Client: The site on the toxin ParE4, from Brevundimonas, poses a mixed chemical problem. It has strand backbone that wants hydrogen-bond partners, a greasy patch on a neighboring helix, and charges of both signs close by. How does a nanobody satisfy all three at once? These are the sequences, each numbered straight along its chain.

Target, ParE4: MTRLRLSEDAEADLRLIFWQGLEMFGARQTETYISGLEDQLQQLLLFPDTGRLHTDIQPPVRVQPYGAHVIIYEHIDDIVAVLRIRSAREDWTASPLGSDWP

Starting nanobody: QVQLQESGGGLVQTGGSLRLSCKASGRTSNISMMAWSRQAPGKQREFVASIKWSGGTTYYSGSVKGRFTVSRDNAKETVYLQMNDLKPEDSAVYYCAAFQREYTDNYFEIYLYWGRGTQVTVSS

Folding the sequences together gives this model.
């Protein structure tokens, strides 16, 4: 049995993406964006090694782009653990598990 | 827990058609998407088609687009794969998959369930 789990930080990242999207783009565009993000998470569950492994980051993580964001995750055994969903514009390579999205 | 049972596989000639079914049973609430994958001997499993449970949006791999149609019957908790213009390259075990959302006290999770598979063989 394979599963994908969002960390508490990744869930908070999603909530921020949703609220900022509502403010900037309205409900329809935000719901479409969030739905597509979930589709990408489901694709990672089907093919967990799709995201590029970044060994230059400690600890190493996998990174999958989606839209204006990157999904930062690891694949260990039967679990795809989503650690953060960060803005693609920020320097997440310096602090991949750190700071909030704007 | 979700159980998936595929049916409708078999032997068919090139150019023929088959319709696969996948019935979901058990605790089927919060299924977000169902999908078909396939695996031929000695090859990696590949994506075939999927359908979202809400809204019915479909997606197809390039190799089957235009020939295969995925559909659902929510009342029967069943997804179908209509396969037309079958080619020998389509020969594989076809697996049904279901994605189920689960929210626990501290986590949001998506569980992936697989069926046992049904064999499709396309002869020349």
């Amino acid at each position: 049995m394979t599963r994908l789990r969002l960390s508490e930080d990744a869930e908070a990242d999603l909530r921020l993406i949703f609220w900022q999207g509502l403010e900037m783009f309205g409900a329809r565009q935000t719901e479409t964006y969030i739905s597509g993000l979930e589709d990408q998470l489901q694709q990672l569950l089907l093919f967990p090694d799709t995201g590029r492994l970044h060994t230059d980051i400690q600890p190493p993580v996998r990174v999958q782009p989606y839209g204006a964001h990157v999904i930062i995750y690891e694949h260990i055994d039967d679990i795809v653990a989503v650690l953060r969903i960060r803005s693609a514009r920020e320097d997440w390579t310096a602090s991949p598990l750190g700071s909030d999205w704007p | 827990q979700v159980q998936l049972q595929e049916s409708g596989g078999g032997l068919v000639q090139t150019g023929g058609s088959l319709r696969l079914s996948c019935k979901a049973s058990g605790r089927t609430s919060n299924i977000s998407m169902m999908a078909w994958s396939r695996q031929a001997p000695g090859k990696q499993r590949e994506f075939v088609a999927s359908i979202k449970w809400s809204g019915g949006t479909t997606y197809y791999s390039g190799s089957v687009k235009g020939r295969f149609t995925v559909s659902r019957d929510n009342a029967k908790e069943t997804v179908y794969l209509q396969m037309n213009d079958l080619k020998p390259e389509d020969s594989a075990v076809y697996y049904c998959a279901a994605f189920q959302r689960e929210y626990t006290d501290n986590y949001f999770e998506i569980y992936l369930y697989w069926g046992r598979g049904t064999q499709v063989t396309v002869s020349s």

Consultant: Everything here, structures and outcomes alike, is computed by a structure prediction model; no assay has measured any of it. In the starting model, the binder's CDR3 runs along the target's first strand. Binder F108, I110 and L112 make backbone hydrogen bonds with target L6, L4 and T2. Binder F99 packs on target Q42, L45 and L46. Around them, binder K52 and R101 pair with target D39 and E38, and binder E109 pairs with target R3 and R5. This design is the first incumbent.

Client: Begin in the middle of CDR3. Evaluate the effect of I110→T on the affinity of the binder for the target.

Consultant: Predicted affinity decreases, by a large margin, and the incumbent stays. I110 packs on target L4 and L45 as well as pairing with L4's backbone. With T110 the model finds no dependable placement for the binder. The likely reason is that threonine is smaller and more polar, a poor filler for a greasy spot.

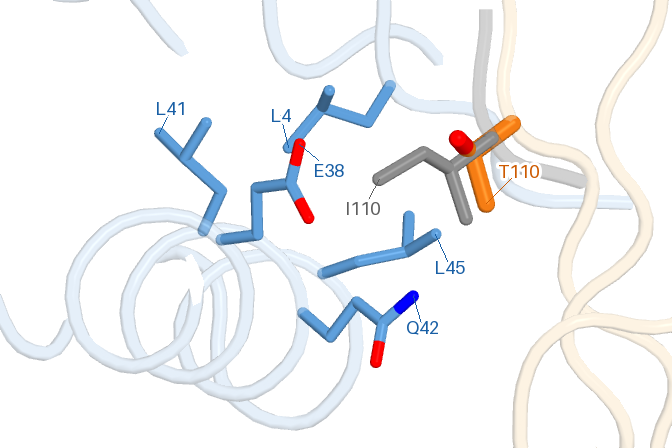
Close-up of I110→T, old side chain in gray and new one in orange, with the target's L4, L41, Q42 and L45 in blue. The close-ups each come from a single predicted structure, whose polar contacts are dashed; only those that persist from model to model count as bonds in the text.

Client: Is binding to the target enhanced by the S32→Y/L112→W variant?

Consultant: No, it is predicted to be strongly diminished, so neither edit is kept. S32, in CDR1, hydrogen-bonds to target Q42, while L112 pairs with T2's backbone and packs on target L45 and L46. The variant yields no reliable complex. Both new side chains are much bulkier, which may be hard to fit, but the pair can't be separated.

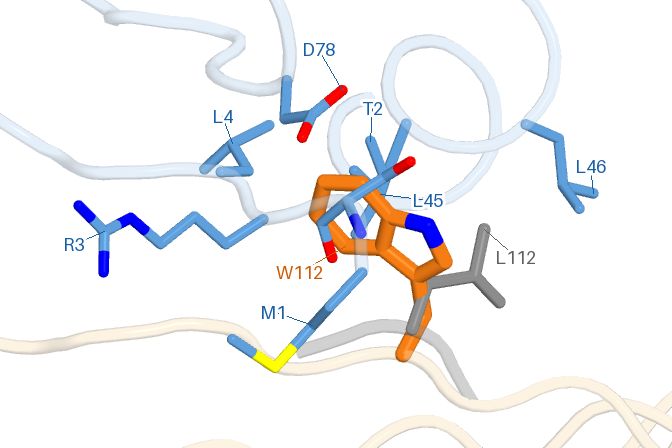
Close-up of L112→W, laid onto the earlier design's pose, with the target's T2, L45 and L46.

Client: Could I trouble you to assess whether Y103→R/Y111→S turns this binder into a better or a worse binder?

Consultant: A worse binder, by prediction, and the incumbent is unchanged. Residue 103 has no lasting target contact before or after. Y111 packs on target M1 and R3, whereas S111 only grazes them, and binder E109 loses its salt bridge with target R5. Serine probably offers too little surface to cover M1 and R3.

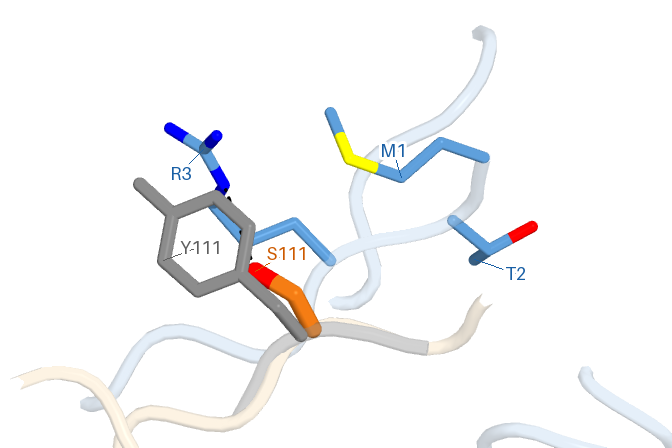
Close-up of Y111→S, with the target's M1, T2 and R3.

Client: Determine whether the S32→T/K52→Q variant retains, exceeds, or falls short of the binding of the incumbent.

Consultant: It is predicted to fall far short, and the incumbent stands. T32 keeps the hydrogen bond to target Q42. K52, in CDR2, gives up its salt bridge with target D39 and its hydrogen bond to target S35; Q52 only hydrogen-bonds to D39. Losing the positive charge opposite D39 is the likelier cause, though the edits came together.

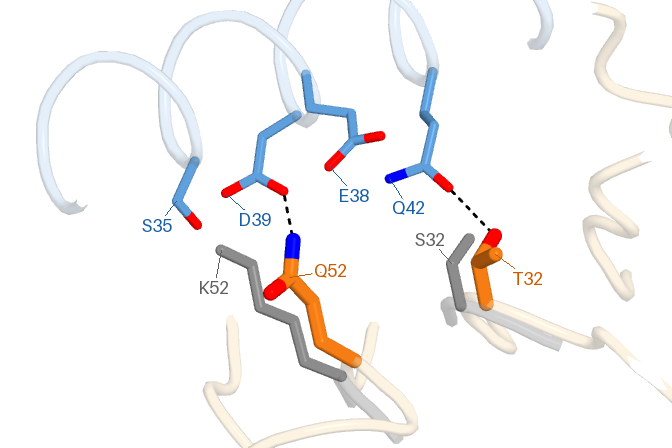
Close-up of S32→T and K52→Q, with the target's S35, E38, D39 and Q42.

Client: Could S32→E/Y107→H/F108→Y cost the binder some of its grip on the target?

Consultant: Yes, the predicted grip loosens, and none of the three is carried forward. E32 loses the hydrogen bond to target Q42, and H107 makes only fleeting contact where Y107 packs on target R5. Y108 keeps its backbone bonds to target L6 and E11 and still packs on L6. A negative charge at 32, near target E38 and D39, may contribute, but no single edit can be blamed.

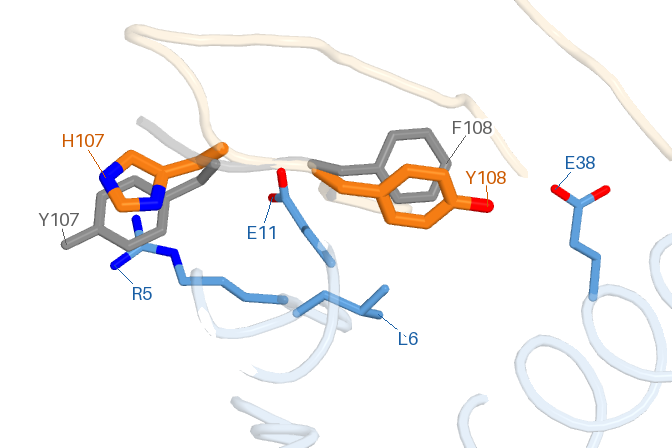
Close-up of Y107→H and F108→Y, with the target's R5, L6 and E11.

Client: Back to 110, with a greasy replacement this time. Evaluate the effect of I110→L on the affinity of the binder for the target.

Consultant: Affinity is predicted to decrease, and I110 remains in the incumbent. L110 keeps the backbone pairing with target L4 but packs on target Q42 and L45 instead of L4 and L45. Both side chains are greasy and similar in size, so the difference is probably one of shape.

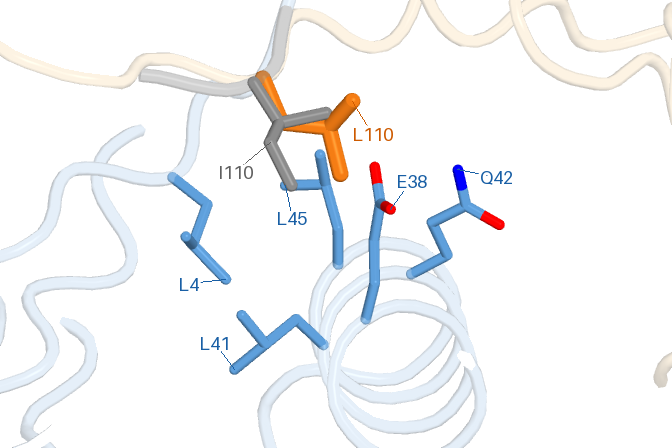
Close-up of I110→L, with the target's L4, L41, Q42 and L45.

Client: Is binding to the target enhanced by the F99→V/N106→K/E109→Q variant?

Consultant: No, the model has it greatly diminished, and the incumbent holds. F99 packs on target Q42, L45 and L46; N106 lightly brushes target E8 and E11; E109 forms salt bridges with target R3 and R5. No trustworthy complex emerges from the variant. It gives up an aromatic ring and a negative charge together, and either loss could matter.

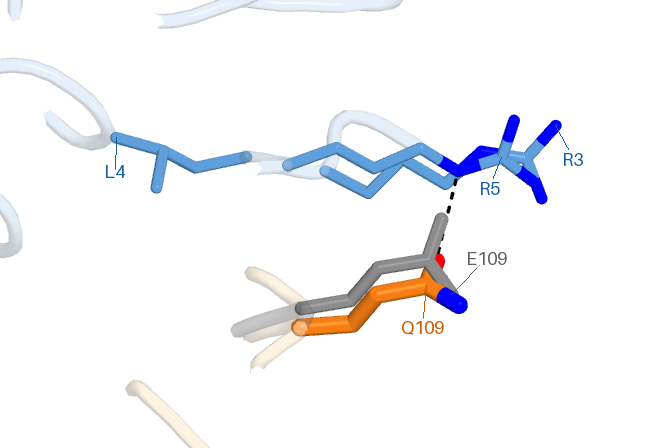
Close-up of E109→Q, with the target's R3, L4 and R5.

Client: Could I trouble you to assess whether F99→Y/Y103→H/Y113→L turns this binder into a better or a worse binder?

Consultant: A much worse binder, according to the prediction; the incumbent stays. F99 sits on the leucine patch, Y103 lacks a lasting contact, and Y113 packs on target M1. The variant's placement is too uncertain to read new contacts. Tyrosine's hydroxyl may suit the greasy patch poorly, but the three edits can't be told apart.

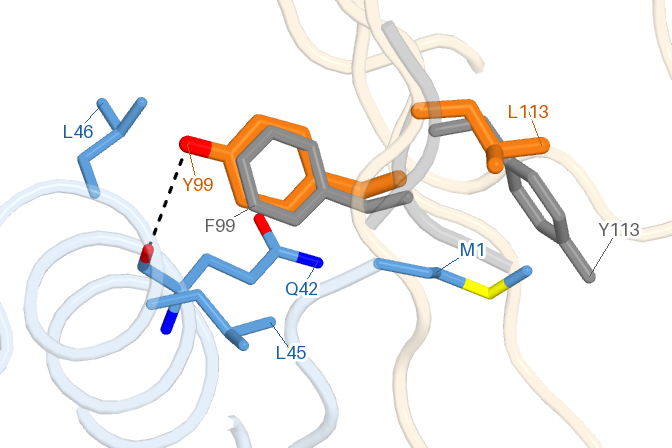
Close-up of F99→Y and Y113→L, with the target's M1, Q42, L45 and L46.

Client: Then take position 99 alone. Determine whether the F99→G variant retains, exceeds, or falls short of the binding of the incumbent.

Consultant: It falls short in the prediction, so F99 is retained. G99 has no lasting target contact. Binder M33 and A35 shift onto target L46, and binder S50 hydrogen-bonds to target Q43, but R45 loses its bond to L46's backbone and I110 no longer packs on target L4. The neighbors apparently do not make up for the missing ring.

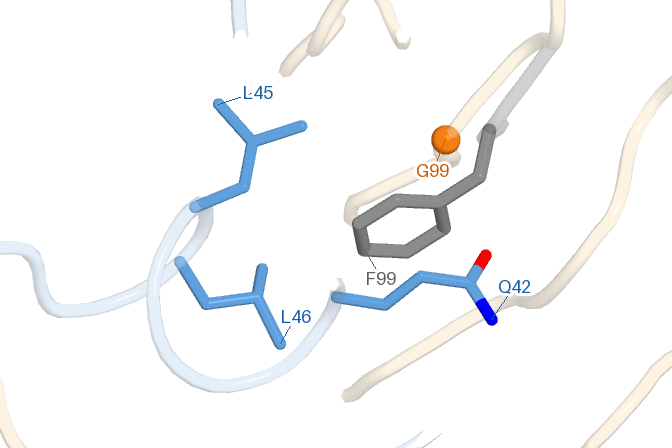
Close-up of F99→G, with the target's Q42, L45 and L46.

Client: Could N106→K cost the binder some of its grip on the target?

Consultant: No, the predicted grip stays about as before, and the incumbent keeps N106. N106 lightly touches target E8 and E11; K106 lightly touches E8 only. Opposite charges might be expected to help, but no salt bridge forms, which fits the flat result.

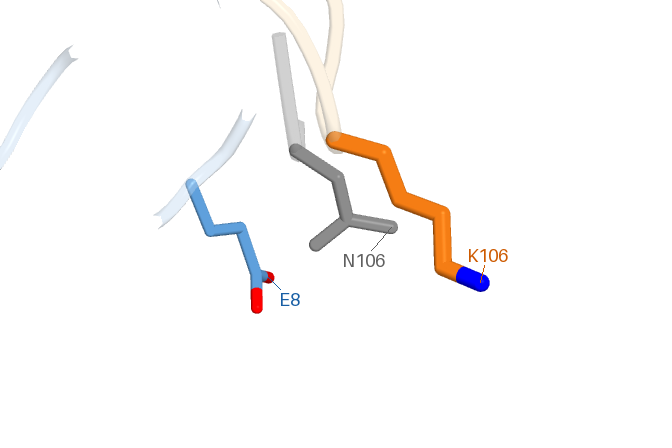
Close-up of N106→K, with the target's E8.

Client: Evaluate the effect of E109→L/I110→Y/L112→W on the affinity of the binder for the target.

Consultant: A large decrease in affinity is predicted, and all three edits are dropped. They replace the acid facing target R3 and R5, the side chain on target L4 and L45, and the one on target L45 and L46. The model cannot settle the complex. Lost charge and added bulk are both plausible causes, and nothing here separates them.

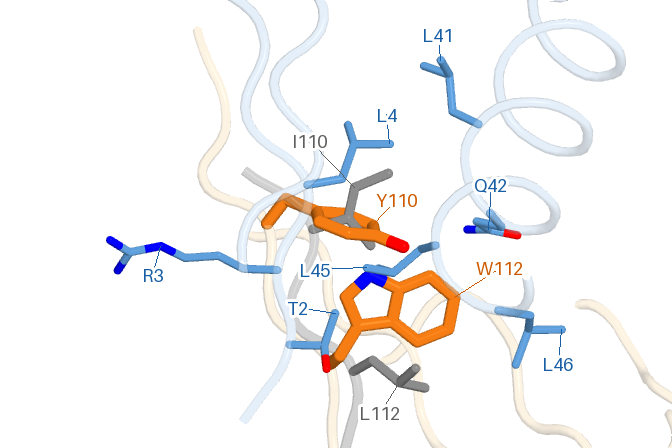
Close-up of I110→Y and L112→W, laid onto the earlier design's pose, with the target's T2, L4, L45 and L46.

Client: Is binding to the target enhanced by the F99→G/Y113→F variant?

Consultant: No, it is predicted to be far weaker, and the incumbent remains. G99 again leaves the leucine patch, while F113 still packs on target M1 as Y113 does. Binder R45 loses its bond to L46's backbone, and Y107 no longer packs on target R5. The drop is larger than for F99→G alone, yet the contacts at 113 don't show why.

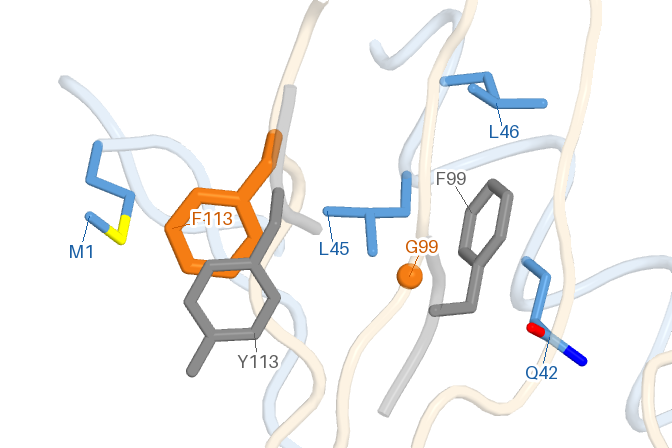
Close-up of F99→G and Y113→F, with the target's M1, Q42, L45 and L46.

Client: Could I trouble you to assess whether F108→L/Y111→M turns this binder into a better or a worse binder?

Consultant: A worse one, in the model's estimate, so F108 and Y111 stay. L108 keeps both backbone hydrogen bonds, to target L6 and E11, but stops packing on L6. M111 still packs on target M1 and R3, and binder L112 gains packing on T2. The lost aromatic contact at 108 is the visible deficit, though the edits are not isolated.

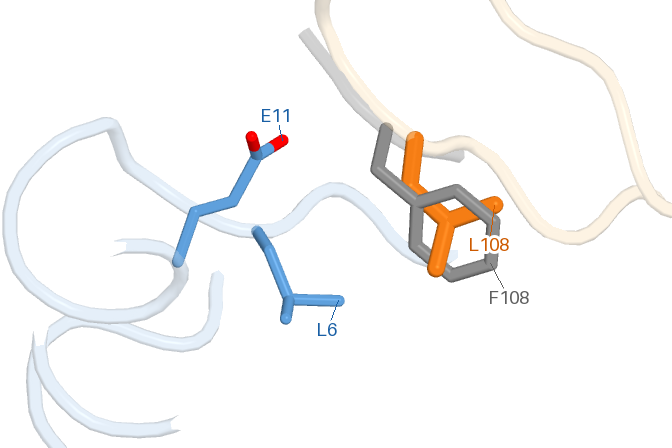
Close-up of F108→L, with the target's L6 and E11.

Client: Determine whether the R101→G/I110→L/Y111→F variant retains, exceeds, or falls short of the binding of the incumbent.

Consultant: It is predicted to fall far short, and the incumbent is unchanged. R101 forms a salt bridge with target E38, which glycine cannot replace. I110 and Y111 pack on target L4, L45, M1 and R3. With all three changed, no credible complex appears. The missing positive charge probably hurts, but its share is unknown.

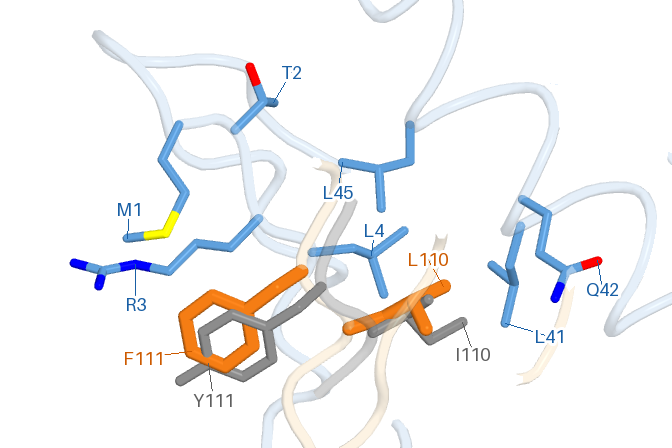
Close-up of I110→L and Y111→F, with the target's M1, R3, L4 and L45.

Client: Could S32→N/M33→K/Y103→R cost the binder some of its grip on the target?

Consultant: No, the predicted grip tightens, and the variant becomes the incumbent with all three edits. N32 hydrogen-bonds to target E38 as well as Q42. K33 keeps M33's packing on Q42 and adds a hydrogen bond there plus a salt bridge with target D39. R103 forms a salt bridge with target E11. Some contacts go: Y107's packing on target R5 and E109's salt bridge with R3. Added positive charge facing target acids is the likely gain, shared among the edits.

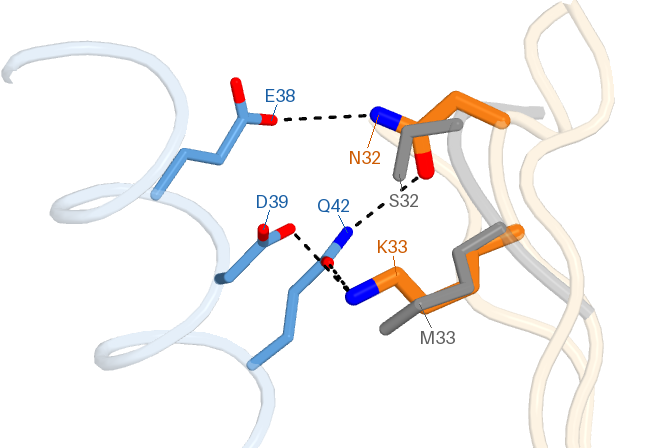
Close-up of S32→N and M33→K, with the target's E38, D39 and Q42.

Client: On that new incumbent, evaluate the effect of F99→Y/F108→L/L112→F on the affinity of the binder for the target.

Consultant: Affinity is predicted to decrease sharply, and the incumbent stays. F99 and L112 both pack on target L45 and L46, and F108 packs on target L6. The variant gives no firm complex. Three greasy contacts are disturbed at once, which may be too much, but the blame can't be divided.

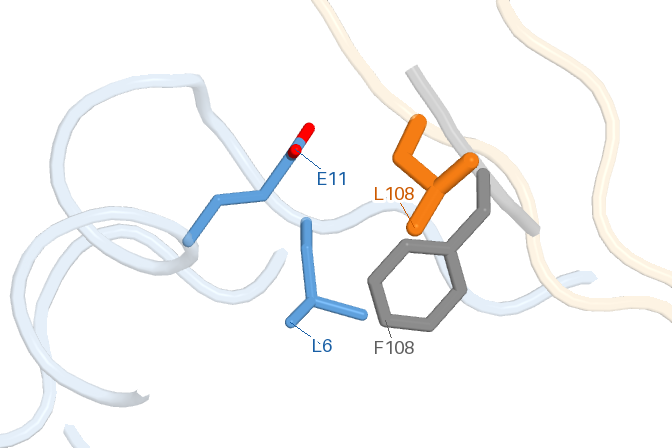
Close-up of F108→L, with the target's L6 and E11.

Client: Is binding to the target enhanced by the Y111→K variant?

Consultant: Yes, enhanced in the prediction, and K111 joins the incumbent. K111 still packs on target M1 and R3, though it brings a positive charge close to R3's own. Binder Y107 regains packing on target R5. The contacts don't really explain the gain, since like charges should, if anything, count against it.

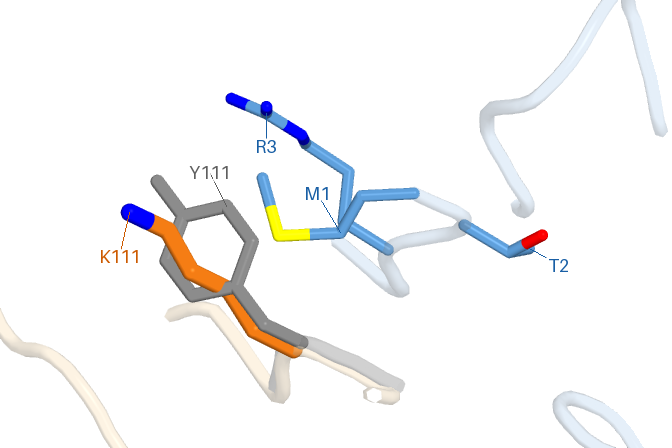
Close-up of Y111→K, with the target's M1, T2 and R3.

Client: Could I trouble you to assess whether K33→H/Y59→S/F108→Y turns this binder into a better or a worse binder?

Consultant: A far worse binder, by prediction; the incumbent keeps K33, Y59 and F108. H33 holds on to target Q42 but loses the salt bridge with D39. S59 drops Y59's hydrogen bond to D39, and K52's salt bridge with D39 goes too. N32 also loses its bonds to target E38 and Q42. Y108 keeps F108's contacts. Stripping D39 of its partners is the likeliest reason.

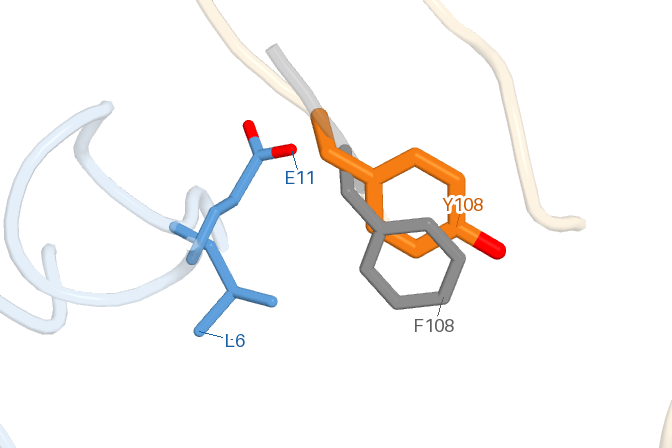
Close-up of F108→Y, with the target's L6 and E11.

Client: Determine whether the Y107→I/I110→L variant retains, exceeds, or falls short of the binding of the incumbent.

Consultant: It exceeds it, in the prediction, and both edits are carried forward. Y107 hydrogen-bonds to and packs on target R5; I107 packs on target L14 and E38 instead. L110 keeps its backbone pairing with L4 and packs on target L4 and L41. F108 adds packing on target E11, L14 and R15, while R103 loses its salt bridge with E11. Greater greasy contact probably outweighs that loss. I110→L alone was unfavorable in the starting design, so its value seems to depend on its surroundings.

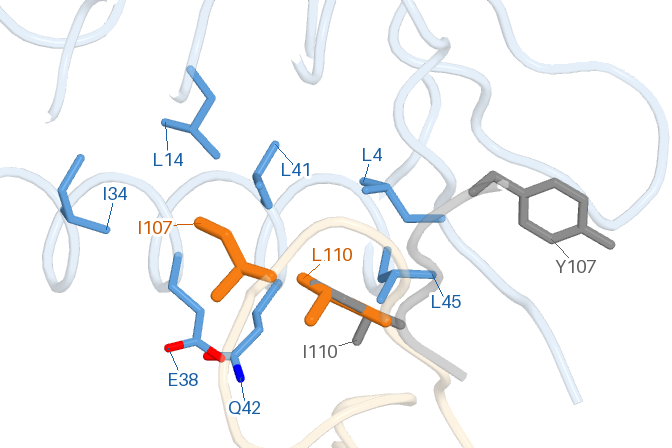
Close-up of Y107→I and I110→L, with the target's L4, L14, E38, L41 and L45.

Client: Which design is the overall best, then?

Consultant: This last one. It carries S32→N, M33→K, Y103→R, Y107→I, I110→L and Y111→K, and is predicted to bind far better than the start.

Overall best nanobody: QVQLQESGGGLVQTGGSLRLSCKASGRTSNINKMAWSRQAPGKQREFVASIKWSGGTTYYSGSVKGRFTVSRDNAKETVYLQMNDLKPEDSAVYYCAAFQRERTDNIFELKLYWGRGTQVTVSS

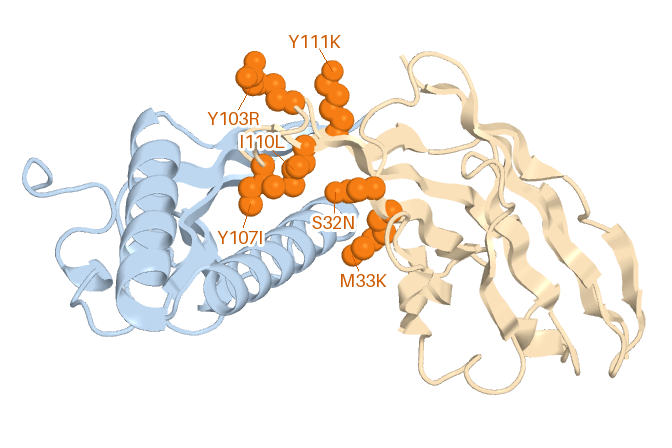
The whole complex, target in pale blue and binder in pale orange, with the side chains that differ from the start as orange spheres.

Client: So what does this target want from a binder?

Consultant: The predictions favor a CDR3 that pairs with the target's first strand through the backbones of 108, 110 and 112, with greasy side chains there. Keep F108: leucine and tyrosine appeared only in losing combinations, although tyrosine kept the contacts. Keep L112, since tryptophan and phenylalanine fared badly, always in company. At 110, avoid threonine; leucine is favored only alongside I107.

Keep F99 on the leucine patch, because glycine alone weakens the prediction. Place positive charge opposite target E38 and D39, with R101, K52 and K33, and a small polar N32 beside them. Keep E109 facing target R5; its replacements failed only in combinations, so its own weight is uncertain. Y113 covers target M1, with the same caution.

At 111, lysine is favored on its own evidence, for reasons the contacts leave open. R103 came in with a winning group but ends without a lasting contact, and 106 seems indifferent to lysine. Above all, avoid leaving target D39 without partners or trading the greasy core for small or polar side chains.